# Shaping an antibody against archaeal initiation factor 5A

The target is translation initiation factor 5A from Archaea, or possibly one domain of it. The site lies mainly on its beta strands and extends to nearby loops and helical residues.

Target sequence: MEKLFNSAKELKDGKYILIDDIPCRVVGIDTSKPGKHGAAKMRVTAIGVFDGQKKQWLGPSDQDVEVPIIDRGNAQIVSMNGNVAQLMDTTTFETFELTVPEEMLANAAPGKEVELLSAMGKKAIVRVR

Starting antibody Fv: VH: QVQLQESGPGLVKPSETLSLTCTVSGFSSSEDEWHWVRQAPGKGLEWLGVINGKGQTTYNTPFTSRLTISVDTSKNQFSLKLSSVTAADTAVYYCARDFGGIPIHWGQGTLVTVSS VL: EIVLTQSPDFQSVTPKEKVTITCRASQSVLYNLHWYQQKPDQSPKLLIKHAEFLESGIPSRFSGSGSGTDFTLTINSLEAEDAATYYCQQSLGGPTTFGQGTKLEIK

This is the structural model for those sequences.
């Protein structure tokens, strides 16, 4: 399991944050002024990279947050069984199965390439190319 | 600040190949992605495809047989070739930087007319 | 392919009035719905990302709402400079798609 720490003020749209150990991609940051005494308050909205759910983090801008280490890969769909894709990694040639998200299923077919994302001990299809 | 500029011939004959280049200034990485989008005169936006700095592409389904998108990282350029064009391919062609699947920073666009 | 259907196709509006534009997706896109403004002879400009988050530099009279299949762009007090065509775009996996556009014209 791999993660890092960073100051919340370094977060930007498109960067990653762990919220309750769930890897999320930042989609919005609202910052409020705290008056003259203290760090700005941040409301970070992010989308879970595996579950697609909206999550929020609230805290001061100088607080440390956990940042997941993201690994990306590519695989080719060898075959489909319902919503389960038989995949071959295009770099290592390792074969494995992953479930295709319902939203992507119409585009998933043998011969298509998929983008993979790995974080926090999980691997999932994040795009059908 | 990323800035994008489309370039290429404004006139292409039917059955020939439309060829465009997008030149990127500013910071980029191999993980950055770059879109091509077009807009026929008086019509809506049509997504063509996307490429990353490693040359991995995704194409919109109607274009998979005619469209090639490529990247030259040494020149900070990516290119579009659309083969066997017809008058239906007359459009303004835009390149844009990706932000999580969202074309966010757009070039100014270049009109390509397909006419004999 | 995910089809985005905007309504209305065209609307003629008076300055200072509230304008509402809708976008319906043929299947759930969760929060992956974004809004663009395009003025004549200009590139599209991102207004709102992920249904509700206003881009930096965009006037606060613009707002967005929705999730899943039904989304709304609102302009709370229309300015003359808001005359443009507006597009929704989905970014949920596979081919990204745009709505057909909504043209706003100022009376």
């Amino acid at each position: 399991m791999e993660k890092l720490f960073n100051s919340a003020k370094e977060l930007k749209d498109g960067k990653y944050i762990l919220i309750d150990d769930i890897p999320c991609r930042v989609v919005g940051i609202d910052t409020s002024k705290p008056g003259k005494h203290g760090a700005a308050k941040m409301r970070v909205t992010a989308i879970g990279v595996f579950d697609g759910q909206k999550k929020q983090w609230l805290g001061p801008s100088d607080q440390d947050v956990e940042v997941p280490i993201i690994d990306r890969g590519n695989a080719q769909i060898v075959s489909m069984n319902g919503n389960v894709a038989q995949l071959m990694d295009t770099t290592t040639f390792e074969t494995f199965e992953l479930t295709v998200p319902e939203e992507m299923l119409a585009n998933a077919a043998p011969g298509k390439e998929v983008e993979l994302l790995s974080a926090m001990g999980k691997k999932a299809i994040v795009r059908v190319r | 600040q990323v800035q994008l500029q489309e370039s290429g011939p404004g006139l292409v004959k039917p059955s020939e190949t439309l060829s465009l280049t997008c030149t990127v200034s500013g910071f980029s990485s191999s993980e950055d992605e770059w879109h091509w989008v077009r807009q026929a005169p008086g019509k809506g936006l049509e997504w063509l495809g996307v490429i990353n700095g490693k040359g991995q592409t995704t194409y919109n389904t109607p274009f998979t047989s005619r469209l090639t998108i490529s990247v030259d990282t040494s020149k900070n350029q990516f290119s579009l070739k659309l083969s066997s064009v017809t008058a239906a391919d007359t459009a303004v062609y835009y390149c844009a930087r990706d932000f999580g699947g969202i074309p966010i920073h757009w070039g100014q666009g270049t009109l390509v007319t397909v006419s004999s | 392919e995910i089809v985005l259907t905007q309504s209305p196709d065209f609307q003629s509006v008076t300055p200072k009035e509230k304008v509402t534009i809708t976008c319906r997706a043929s299947q759930s896109v969760l929060y992956n719905l974004h809004w663009y403004q395009q003025k004549p002879d200009q590139s599209p400009k991102l207004l709102i990302k992920h249904a509700e988050f206003l881009e930096s530099g965009i006037p606060s009279r613009f707002s967005g709402s929705g999730s899943g299949t039904d989304f709304t762009l609102t302009i709370n007090s229309l300015e003359a400079e808001d005359a443009a065509t507006y597009y929704c775009q989905q970014s949920l996996g596979g081919p990204t798609t745009f709505g057909q556009g909504t043209k706003l014209e100022i009376k």

None of these antibodies has been made or assayed, so all structures and outcomes are predictions. HC and LC mark heavy- and light-chain residues, numbered sequentially along each chain; residues without a chain label are the target's. Each step is compared with the parent, the best design so far.

## 1. HC F99M

Can flexible methionine replace an aromatic ring in CDR-H3?

Result: The variant ranks lower. HC Phe99 rests against Asp13 and Gly14, whereas methionine yields no reliable pose. A flat ring probably covers this patch better, so phenylalanine stays.

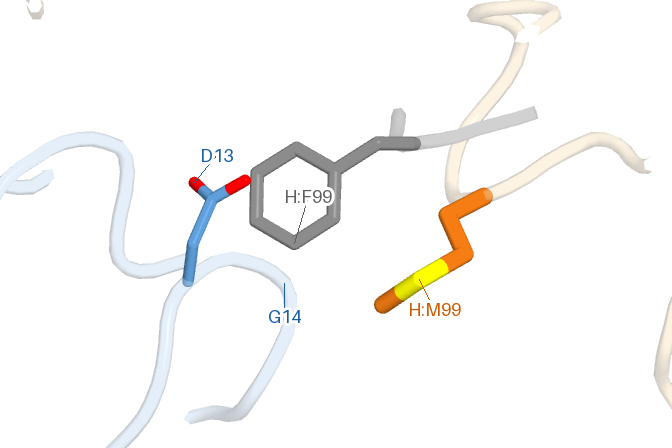
HC F99M beside Asp13 and Gly14, with the old side chain gray, the new one orange and target residues blue. The close-ups each come from a single predicted structure, whose polar contacts are dashed; the text goes by what most predictions agree on, which may be fewer bonds.

## 2. HC T58D

What happens when a CDR-H2 threonine near target arginines becomes acidic?

Result: This swap ranks far lower and is dropped. HC Thr58 lies against Arg129, but with aspartate the docking becomes uncertain. Threonine's branched shape may matter more here than an opposing charge.

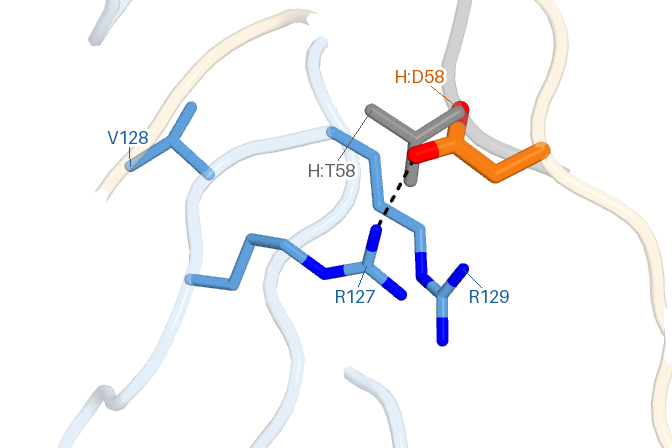
HC T58D with Arg127, Val128 and Arg129.

## 3. LC F53H

Does histidine serve in place of phenylalanine in CDR-L2?

Result: Histidine ranks far lower, and the parent stands. LC Phe53 covers Val27 and Thr45, while the variant cannot be placed with confidence. That surface likely prefers a nonpolar ring.

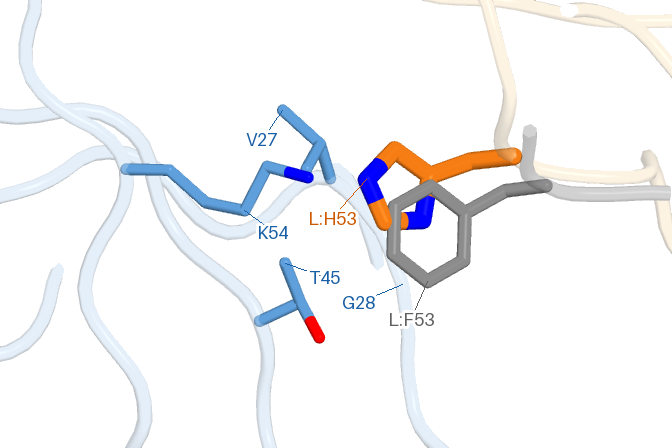
LC F53H among Val27, Gly28, Thr45 and Lys54.

## 4. LC K49F

How does a framework lysine compare with phenylalanine?

Result: The phenylalanine version ranks far lower, so lysine remains. LC Lys49 touches Val27 and forms a salt bridge with Asp13. The variant has no dependable pose, plausibly because a neutral ring cannot pair with that acid.

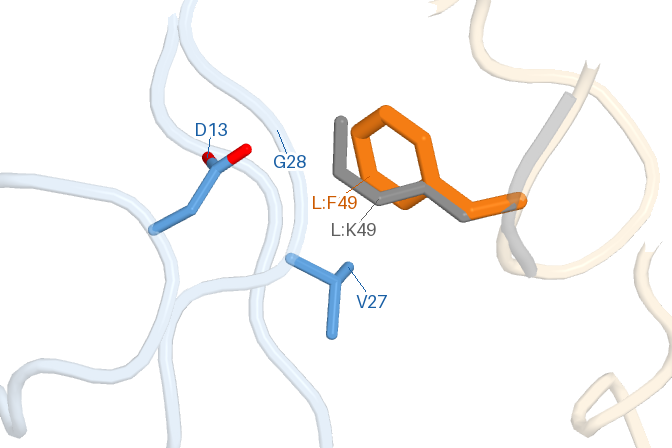
LC K49F, laid onto the parent's pose, with Asp13, Val27 and Gly28.

## 5. HC G100M

What does a long side chain do at a CDR-H3 glycine?

Result: It ranks far higher, giving a new parent. HC Gly100 only grazes Arg25, whereas methionine settles against both Arg25 and Val27, probably filling empty space with nonpolar surface. Elsewhere, a close approach between the negative charges of LC Glu55 and Asp13 disappears.

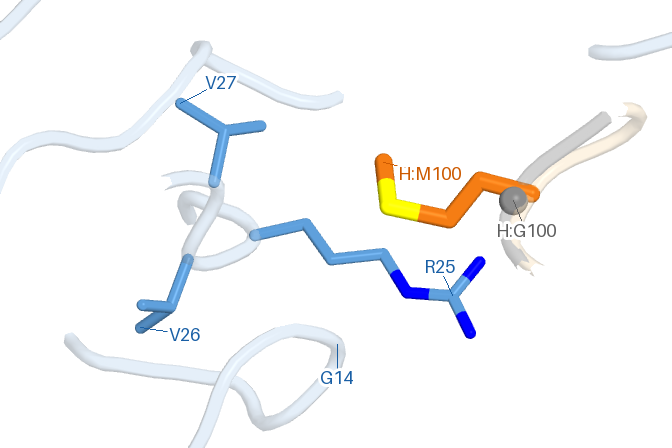
HC G100M with Gly14, Arg25, Val26 and Val27.

## 6. LC L30G

Does removing a leucine side chain from CDR-L1 matter?

Result: The design ranks lower, so leucine stays in the parent. LC Leu30 merely brushes Glu103, and glycine makes no lasting contact. LC Lys49 gains packing against Asp13, but LC Gln27 loses its hydrogen bond to the Glu103 backbone, perhaps because glycine loosens the loop.

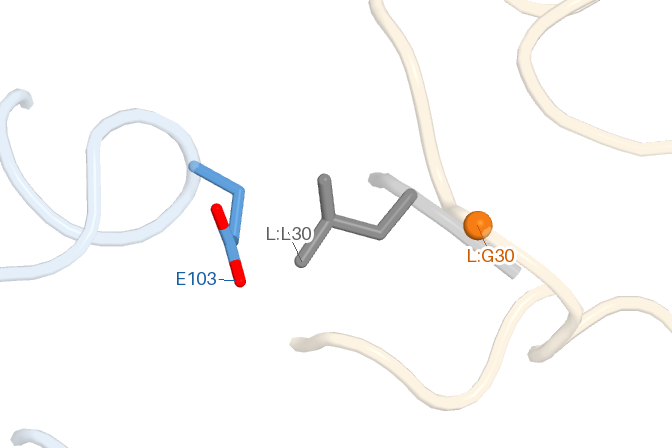
LC L30G near Glu103.

## 7. LC E52Y

Which suits this CDR-L2 position, glutamate or tyrosine?

Result: Tyrosine ranks lower and is set aside. The salt bridge from LC Glu52 to Lys54 gives way to a hydrogen bond and packing with the same lysine, and LC Gln27 loses its bond to the Glu103 backbone. The charge pair seems worth more than its replacements.

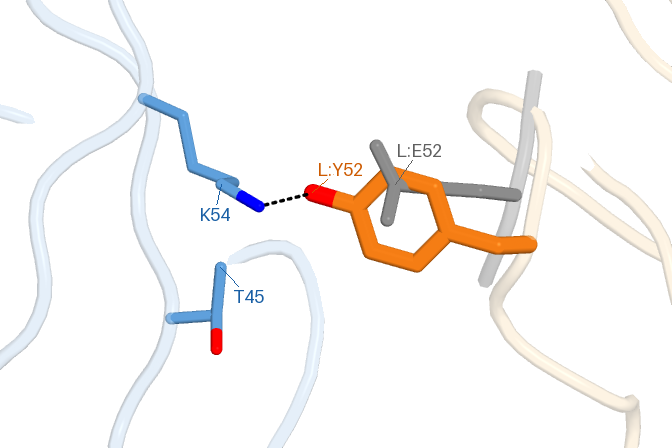
LC E52Y beside Thr45 and Lys54.

## 8. HC F99M

How does this CDR-H3 swap fare now that HC Met100 is its neighbor?

Result: Here it ranks far lower, and the ring is retained. Methionine gives up the packing on Asp13 and Gly14 and finds no stable contact. A new salt bridge between HC Glu31 and Arg72 evidently does not compensate.

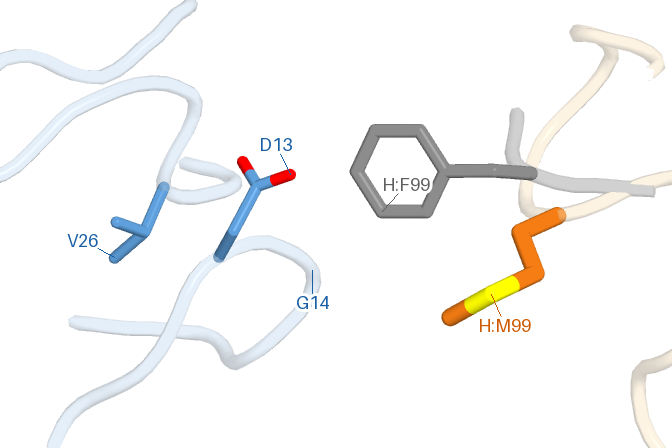
HC F99M with Asp13, Gly14 and Val26.

## 9. LC H50L

Is leucine a match for histidine where CDR-L2 faces a valine?

Result: With leucine the design ranks far lower, so histidine stays. Both side chains touch Val27, and that contact alone does not explain the drop. The antibody shifts on the target, suggesting that histidine helps set its orientation.

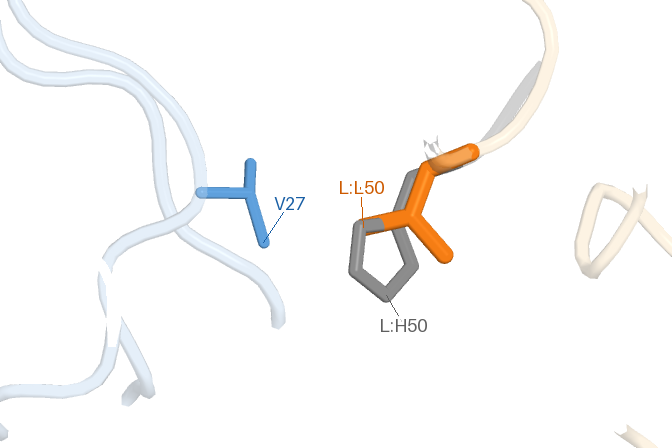
LC H50L next to Val27.

## 10. HC Q56R, LC L30G and LC E55V

What comes of combining arginine in CDR-H2, glycine in CDR-L1 and valine in CDR-L2?

Result: Together they rank higher, and all three enter the parent. HC Gln56 skims Asn74, Glu113 and Arg129; arginine presses against Asn74 and Arg129 and forms a salt bridge with Glu113. HC Thr58 gains contact with Arg127.

LC L30G removes a faint contact with Glu103, and LC Gln27 again loses its hydrogen bond. LC position 55 has no persistent target contact before or after. Because the swaps arrive together, none can be credited alone.

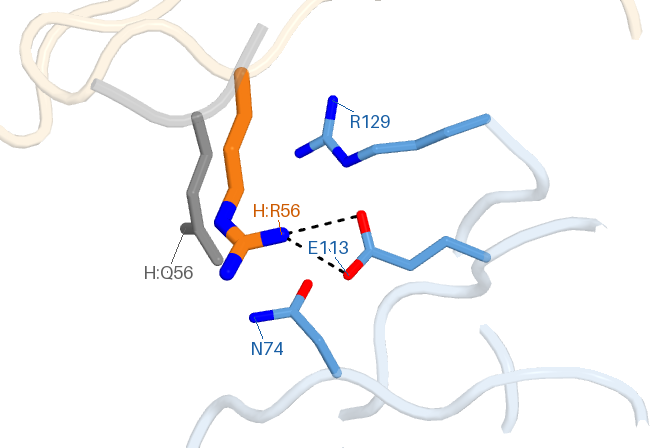
HC Q56R with Asn74, Glu113 and Arg129.

## 11. HC R56Y

How does an aromatic ring fare at this CDR-H2 position?

Result: Tyrosine ranks lower, leaving the parent unchanged. It keeps contact with Arg129 but loses Asn74 and Glu113. HC Thr58 also loses its packing on Arg127 and hydrogen bond to Arg129, although HC Glu33 no longer sits close to the like-charged Glu115. The rigid ring may unsettle its neighbors.

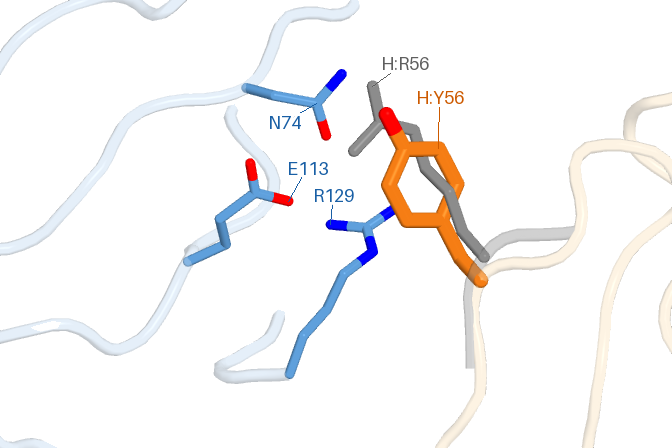
HC R56Y beside Asn74, Glu113 and Arg129.

## 12. LC L92K

What if a CDR-L3 leucine becomes lysine?

Result: Lysine ranks higher and is carried forward. Both residues lie against Glu103, and no salt bridge appears, so the contacts leave the gain unexplained. A positive charge near this acidic helix may help.

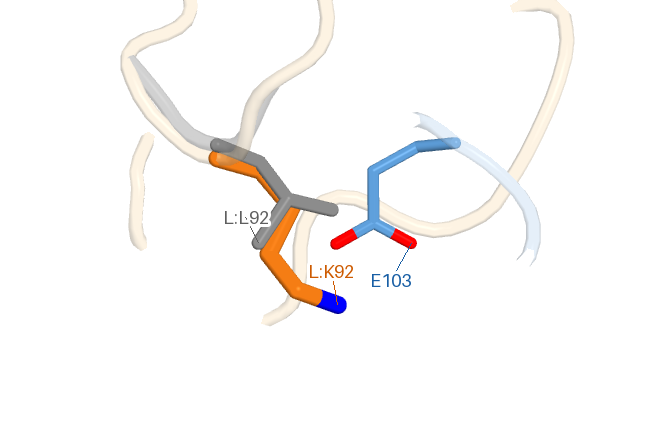
LC L92K next to Glu103.

## 13. HC R56Q

What follows from restoring glutamine in CDR-H2?

Result: The two designs rank about level, and the parent keeps arginine. Glutamine still touches Arg129 but lacks the Asn74 contact and the Glu113 salt bridge. These therefore seem dispensable, a caution against crediting arginine for step 10.

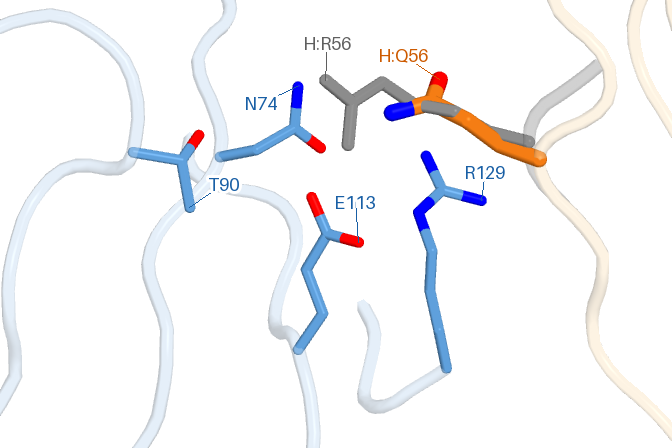
HC R56Q with Asn74, Thr90, Glu113 and Arg129.

## 14. LC Y31E

Can glutamate replace a CDR-L1 tyrosine that sits by a target lysine?

Result: The swap ranks far lower and is discarded. LC Tyr31 leans on Ile47 and Lys54, while the glutamate variant has no trustworthy pose. A short acid is probably poor cover for isoleucine.

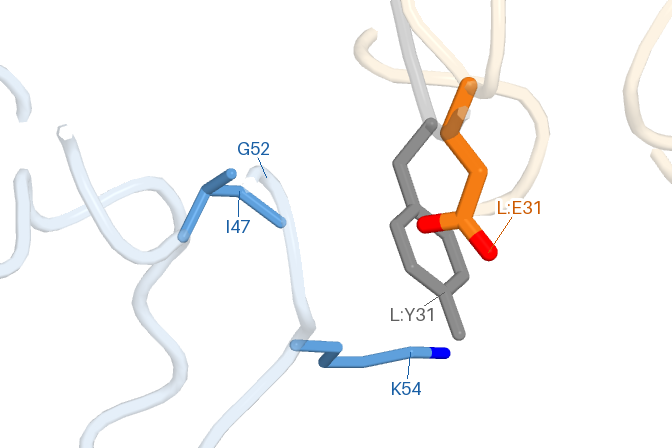
LC Y31E among Ile47, Gly52 and Lys54.

## What the target wants

The best design carries HC G100M and Q56R with LC L30G, E55V and L92K, and ranks far higher than the start.

Final sequence: VH: QVQLQESGPGLVKPSETLSLTCTVSGFSSSEDEWHWVRQAPGKGLEWLGVINGKGRTTYNTPFTSRLTISVDTSKNQFSLKLSSVTAADTAVYYCARDFMGIPIHWGQGTLVTVSS VL: EIVLTQSPDFQSVTPKEKVTITCRASQSVGYNLHWYQQKPDQSPKLLIKHAEFLVSGIPSRFSGSGSGTDFTLTINSLEAEDAATYYCQQSKGGPTTFGQGTKLEIK

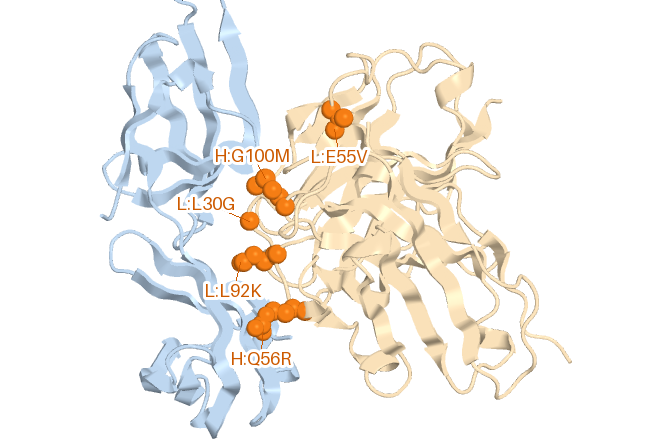
The final complex, with the target pale blue, the antibody pale orange and side chains that differ from the start as orange spheres.

The predictions favor close packing across the strands: HC Phe99 over Asp13 and Gly14, HC Met100 against Gly14 and Arg25, LC His50 and LC Phe53 on Val27, and LC Tyr31 on Ile47. Around this core they favor complementary charges, with LC Lys49 at Asp13, LC Glu52 at Lys54 and LC Lys92 near Glu103. Near Arg129, they prefer threonine at HC 58 and a flexible polar residue, arginine or glutamine, at HC 56.

They disfavor replacing the core rings, trading the light chain's salt bridges for aromatics, and putting an acid at a packing position simply because a positive charge lies nearby.